The target is a bacterial deoxyuridine 5'-triphosphate nucleotidohydrolase.

Target sequence: MDLEVLIIAQDGFEPIYAKPGDAGCDLRSTNELVIPAGERMLVHTGLKLAMPDGYVGLVHPRSGLAAKHGITVLNSPGTVDAGYRGEIMVTLLNTSAEDFHIEVGDRIAQLLFQKVERARFIAVNELPESSRGESGFGSSGRS

Starting minibinder sequence: MNIDYREAKEKILEDDDYASEYHLYFQQNFKKFSPEDYLFFARLFAETGHAGFAAYVLRELEKKLQ

This is the structural model for those sequences.
């Protein structure tokens, strides 16, 4: 029923879905650190995982940190390939004019899991017609 | 401090993620560092395009020298 994901996590840093229906589980910082104003830092989570082939992990910002403190995930969504076995790290960008302080155990991002397709590309000289075509300038695109 | 400047600079220029790792290392160890060590990091960050990191190091040096 549920997706099975194997993890190695530092004690107390296992990802958790905080509320019923949450799309993402919490990622926590294993370090106390300061992200200087306008800078980005790679934040350690102490989490390694193995998800099944055909899935992707997506690292998203927390809306509260973004709205209240100007903290985002620079490469959002951070893409975790199914074969990646390294530590999940989060590139946090501080867009504000003030230093941002992180304590050990603070929730700094969220992790989502989704199915993903691998495309097989077929090169052609022209594309099939469509109702949208190249429309996007001065057109509603309905037909 | 046992970090070679040329090696650290080369690492950051090849993979910018190392700048963050060196800055975290600074933050975890700054109490043990001499003023010369602070200047090492400030120069390293300035020369690799990380002005904000360099500024942070220098603000911490100012506190240490009080």

All structures and outcomes here are computed predictions, and none has been tested experimentally.

The first mutant changes the binder's glutamate 10 to serine. Glu10 lies in helix 1 and has no lasting contact with the target. Predicted binding is essentially unchanged. Ser10 makes no steady contact either, and the starting design remains the running best.

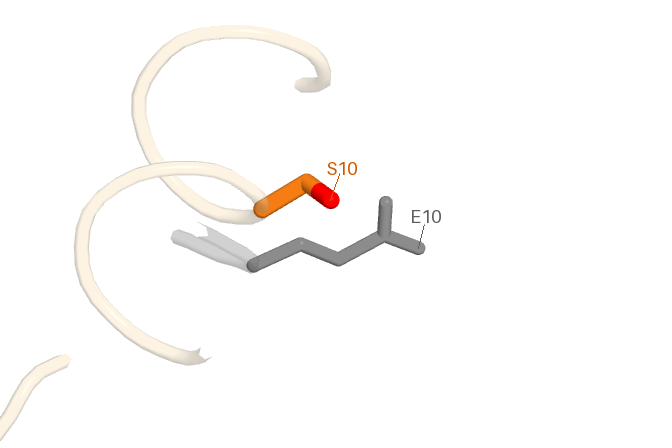
Glutamate 10 to serine, with the old side chain in gray and the new one in orange; target residues, blue in these close-ups, are too distant to appear here. Each close-up shows one of several predicted models, with close polar atoms joined by dashes; a bond that most other predictions lack is treated as absent in the text.

In helix 4, a mutant takes glycine 52 to leucine. The backbone of Gly52 forms a hydrogen bond with the target's Glu39. Predicted binding is sharply reduced, and the mutation is dropped. The mutant cannot be placed on the target with confidence. Glycine has no side chain and lets a backbone come very close to its partner, so leucine may simply be too bulky for this spot.

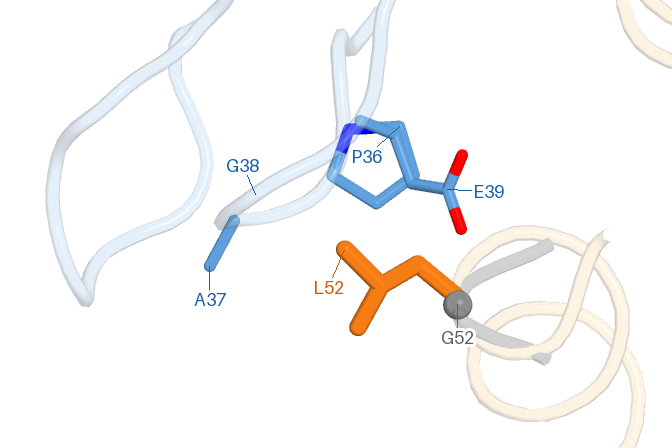
Glycine 52 to leucine, overlaid on the earlier pose beside target Pro36, Ala37, Gly38 and Glu39.

Further along helix 4, arginine 59 to valine replaces a residue that forms a salt bridge with Asp99, in a target loop. This is computed to be strongly unfavorable and is discarded. No reliable binding pose emerges. Valine is short and uncharged, so it cannot maintain the bridge, and it also suits a helix less well than arginine.

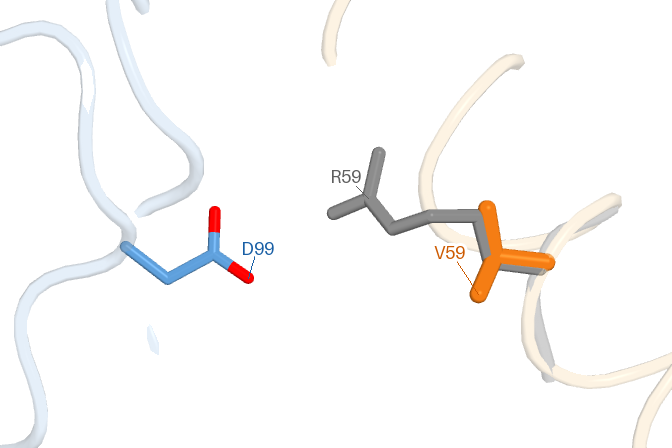
Arginine 59 to valine, overlaid on the earlier pose with target Asp99.

Glycine 52 to methionine returns to the residue whose backbone bonds to target Glu39. Predicted binding is greatly reduced, so glycine stays. Once more the placement is uncertain. Flexible, unbranched methionine fares poorly just as branched leucine does, which suggests there is little room for a large side chain of either shape.

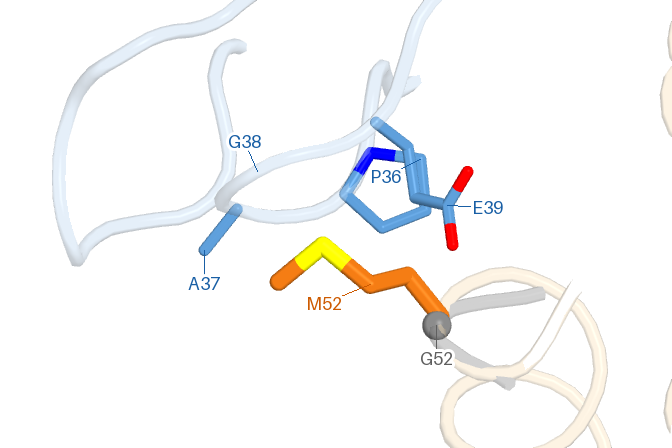
Glycine 52 to methionine, overlaid on the earlier pose near target Pro36 through Glu39.

In helix 2, glutamate 21 to alanine alters a residue that hydrogen bonds to His44, on a target strand. The mutation is computed to be highly unfavorable and is not kept. The model finds no dependable arrangement for the complex. Alanine favors helices, so the likelier cause is the loss of the carboxylate that reaches the histidine.

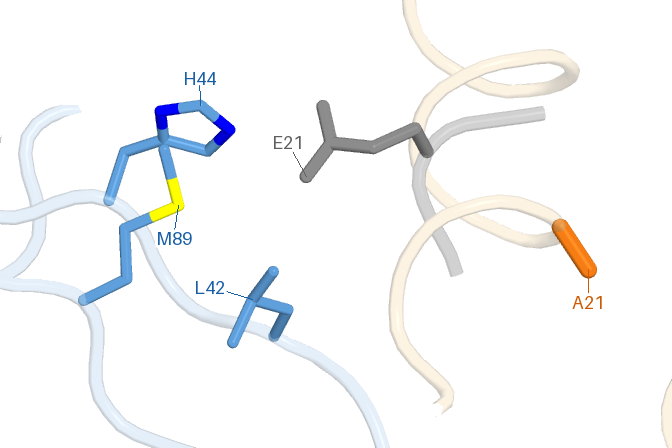
Glutamate 21 to alanine, overlaid on the earlier pose with target Leu42, His44 and Met89.

The next mutant changes histidine 23 to phenylalanine in helix 2, where His23 rests against the target's Pro36 and Met41. Predicted binding is improved, and this mutant becomes the running best. Phe23 touches the same two residues. Both are nonpolar, so they are probably better matched by a hydrocarbon ring than by histidine, whose nitrogens are costly to remove from water.

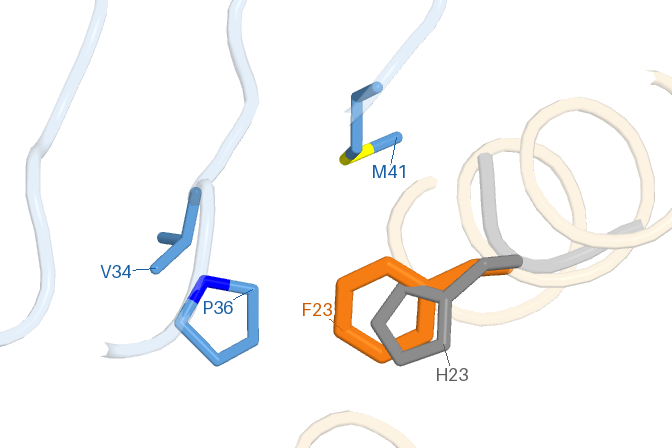
Histidine 23 to phenylalanine, with target Val34, Pro36 and Met41.

With Phe23 in place, glutamate 14 to serine changes a helix 1 residue that has no steady target partner. The mutation is computed to be about neutral and is left out. Ser14 finds no partner either.

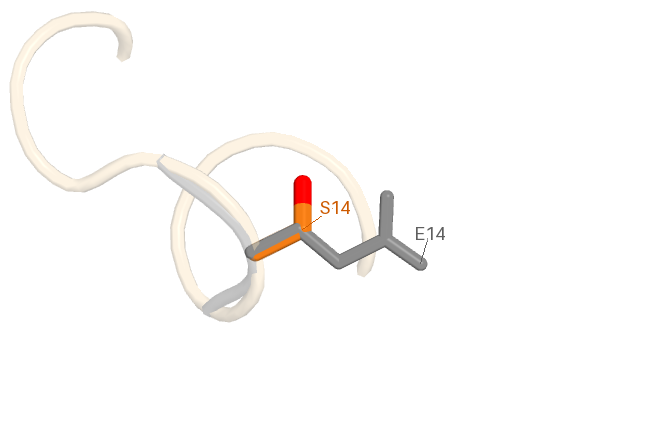
Glutamate 14 to serine, with no target residue near enough to draw.

Phenylalanine 30 to methionine falls in helix 2, at a position without persistent target contacts. Predicted binding is about the same, and Phe30 is retained. Met30 also stays clear of the target: belonging to a contacting helix does not make a residue part of the interface.

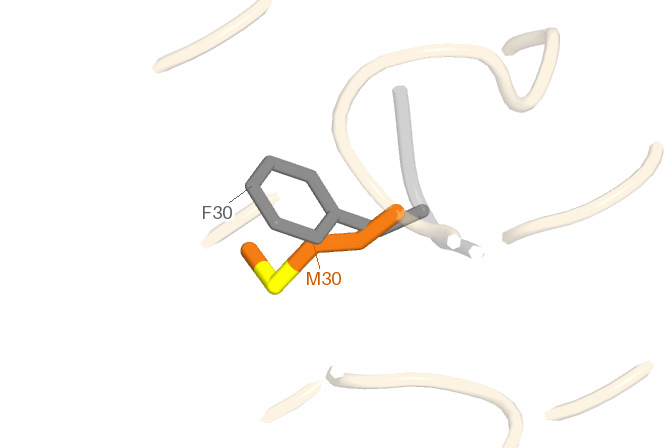
Phenylalanine 30 to methionine, with no target residue close by.

Another mutant takes alanine 51 to asparagine in helix 4, where Ala51 only grazes target Glu39. Predicted binding is effectively unchanged, so the running best stands. Asn51 brushes Glu39 just as lightly. Its amide could donate a hydrogen bond, but none to the target appears.

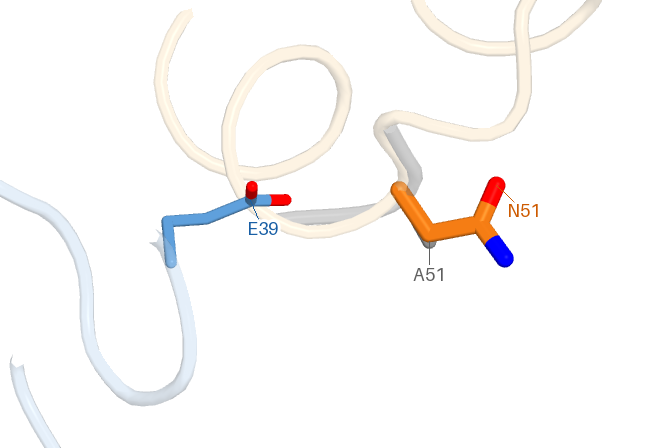
Alanine 51 to asparagine, beside target Glu39.

Tyrosine 56 to tryptophan enlarges a helix 4 ring that lies against the target's Val34 and Pro36. The exchange is computed to be roughly neutral and is not adopted. Trp56 keeps both contacts and adds a hydrogen bond to target Asp99. Either ring seems able to cover this nonpolar patch, and the added bond may do little more than replace bonds to water.

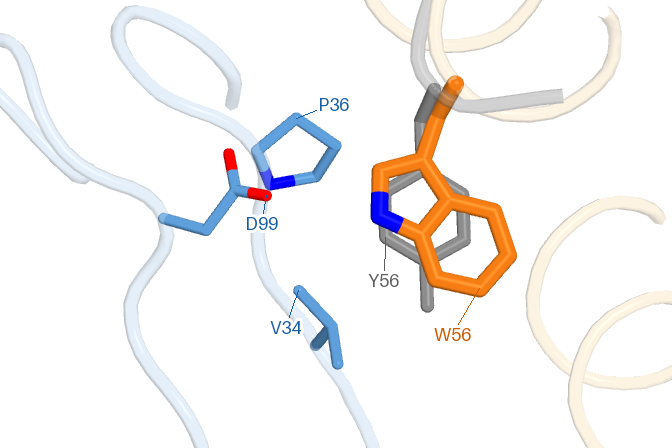
Tyrosine 56 to tryptophan, with target Val34, Pro36 and Asp99.

Glutamine 28 to asparagine shortens a helix 2 side chain that, in the running best, hydrogen bonds to Asn31 in a target loop. Predicted binding is reduced, and Gln28 stays. Asn28 loses that bond and makes only glancing contact with target Glu32, while the binder's His50 gains a hydrogen bond to target Glu39. The amide group is the same, so being one carbon shorter probably leaves it out of reach of Asn31.

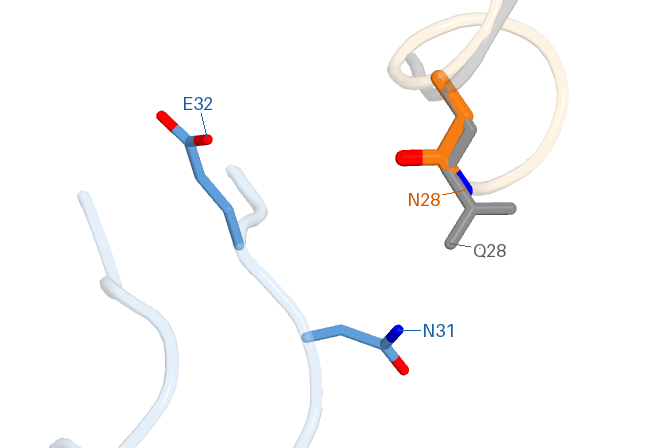
Glutamine 28 to asparagine, with target Asn31 and Glu32.

Phenylalanine 23 to glutamate replaces the ring that covers target Pro36 and Met41. This is computed to be unfavorable, so Phe23 is kept. Glu23 still touches Met41 but leaves Pro36 and sits near the like charge of target Glu39. Elsewhere, the binder's Ser20 loses contact with Met41, and its Phe53 loses a backbone hydrogen bond to Glu39. Charge repulsion and poorer nonpolar cover are likely causes, consistent with phenylalanine also outperforming histidine here.

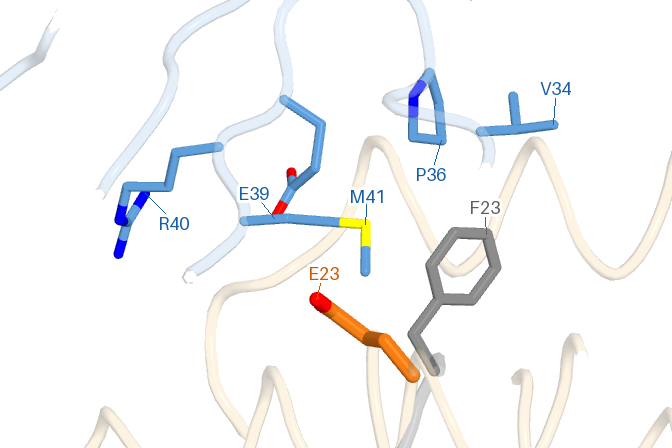
Phenylalanine 23 to glutamate, with target Val34, Pro36, Glu39, Arg40 and Met41.

In helix 4, a mutant changes phenylalanine 53 to isoleucine. Phe53 leans on the target's Pro36, Glu39 and Met41, and its backbone hydrogen bonds to Glu39. The mutation is computed to be favorable and joins Phe23 in a new running best. Ile53 touches only Glu39, without the hydrogen bond, so the contacts do not explain the gain. One possibility is that a smaller side chain eases crowding, since Phe23 also occupies Pro36 and Met41.

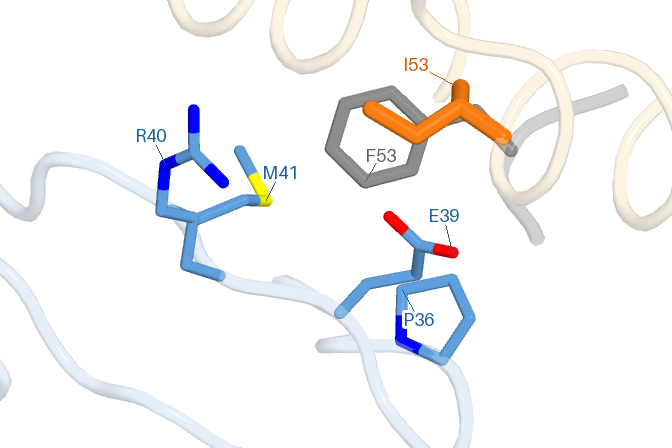
Phenylalanine 53 to isoleucine, with target Pro36, Glu39, Arg40 and Met41.

Serine 20 to arginine alters a small helix 2 residue that sits against target Leu42 and hydrogen bonds to its backbone. Predicted binding is severely reduced, and the mutation is set aside. Arg20 lies instead against the target's Met41 and Arg40, bringing two positive charges together. The binder's Asp17 loses contact with Leu42, and its Glu21 loses both packing and its hydrogen bond with target His44. Bulk and repulsion together probably push this stretch of helix off the strand.

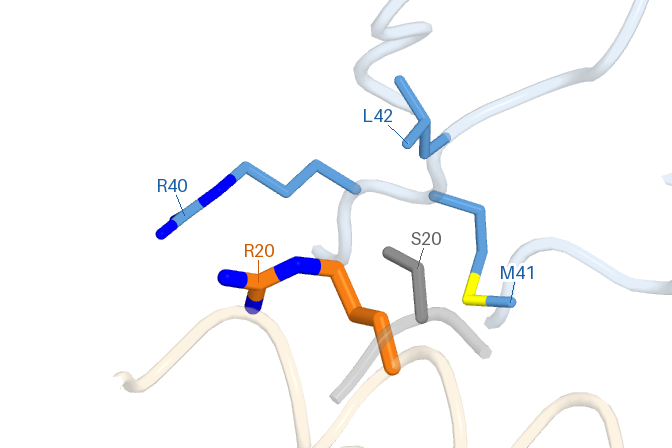
Serine 20 to arginine, with target Arg40, Met41 and Leu42.

Glutamate 14 to serine is now made in the design carrying both Phe23 and Ile53, where Glu14 still has no stable target contact. Again predicted binding is nearly unchanged, and Glu14 remains. Ser14 does not engage the target in this background either.

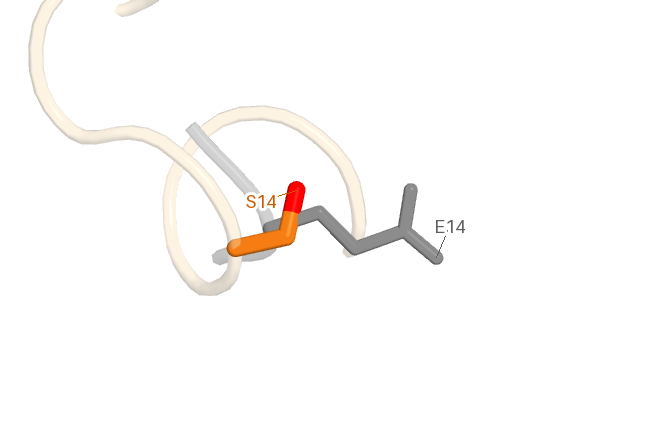
Glutamate 14 to serine in the updated design, with no target residue in range.

Leucine 24 to phenylalanine changes a helix 2 residue that nestles against target Asn31. The mutation is computed to be very unfavorable and is not carried forward. Phe24 still touches Asn31, but the binder's Gln28 loses its hydrogen bond to that residue, even as Ile53 gains a backbone bond to target Glu39. The larger, rigid ring may shift the helix enough to displace Gln28.

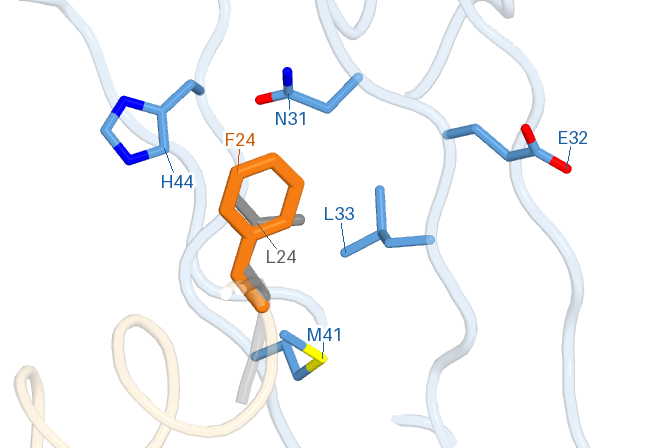
Leucine 24 to phenylalanine, with target Asn31, Glu32, Leu33, Met41 and His44.

Also in helix 2, glutamine 27 to methionine replaces a residue that lies along the target's Leu33 and Val34 and hydrogen bonds to the Val34 backbone. Predicted binding is drastically reduced, so Gln27 stays. The mutant has no trustworthy pose. Methionine is similar in length but has no amide, suggesting that the backbone hydrogen bond matters despite the nonpolar surroundings.

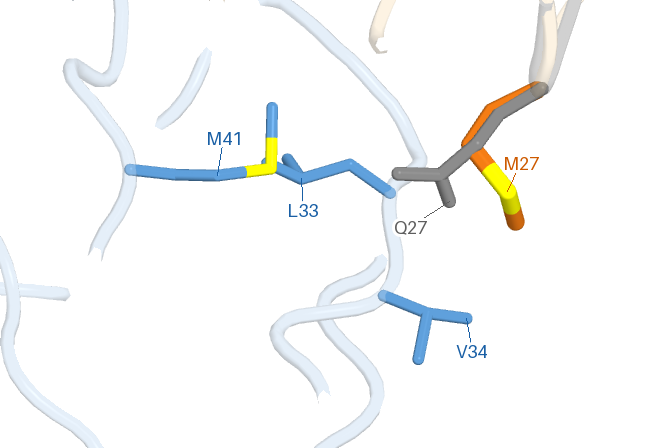
Glutamine 27 to methionine, overlaid on the earlier pose with target Leu33, Val34 and Met41.

The best design overall carries two mutations, histidine 23 to phenylalanine and phenylalanine 53 to isoleucine. Its predicted binding is greatly improved over the start, and its interface is modelled with confidence.

Final sequence: MNIDYREAKEKILEDDDYASEYFLYFQQNFKKFSPEDYLFFARLFAETGHAGIAAYVLRELEKKLQ

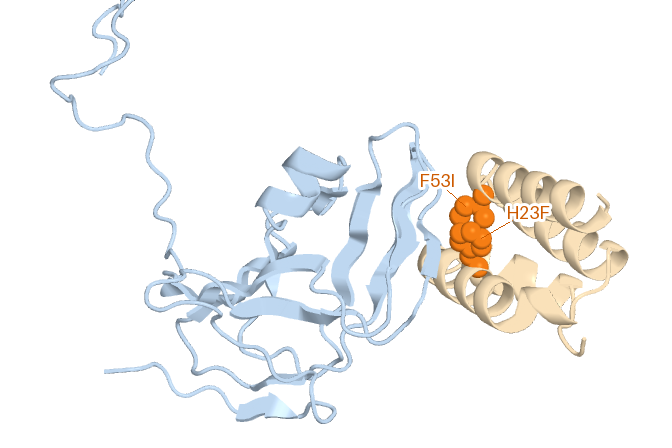
The final complex, with the target in pale blue, the binder in pale orange and the mutated side chains as orange spheres.

Against this target, the predictions favor a binder whose helix 2 combines nonpolar packing with well-placed hydrogen bonds. Position 23 does best with a nonpolar ring over target Pro36 and Met41. Around it, the favored polar residues are a small Ser20 for the target's Leu42 backbone, Glu21 for His44, Gln27 for the Val34 backbone and a full-length Gln28 for Asn31. Leucine suits position 24 better than phenylalanine. The binder's Asp16 pairs with target Arg40 and its Asp17 touches Leu42, though neither was varied.

In helix 4, the predictions favor isoleucine over phenylalanine at 53, beside target Glu39, and either tyrosine or tryptophan at 56, over Val34 and Pro36. Gly52 and Arg59 are worth keeping given the results in the starting design, although their bonds to the target are not among the final contacts. Positions 10, 14, 30 and 51 tolerate the substitutions tried, without gain. The changes to avoid are bulk at 20, 24 or 52, removing or shortening the hydrogen-bonding side chains of helix 2, and placing a negative charge near the target's Glu39 or a positive one near its Arg40.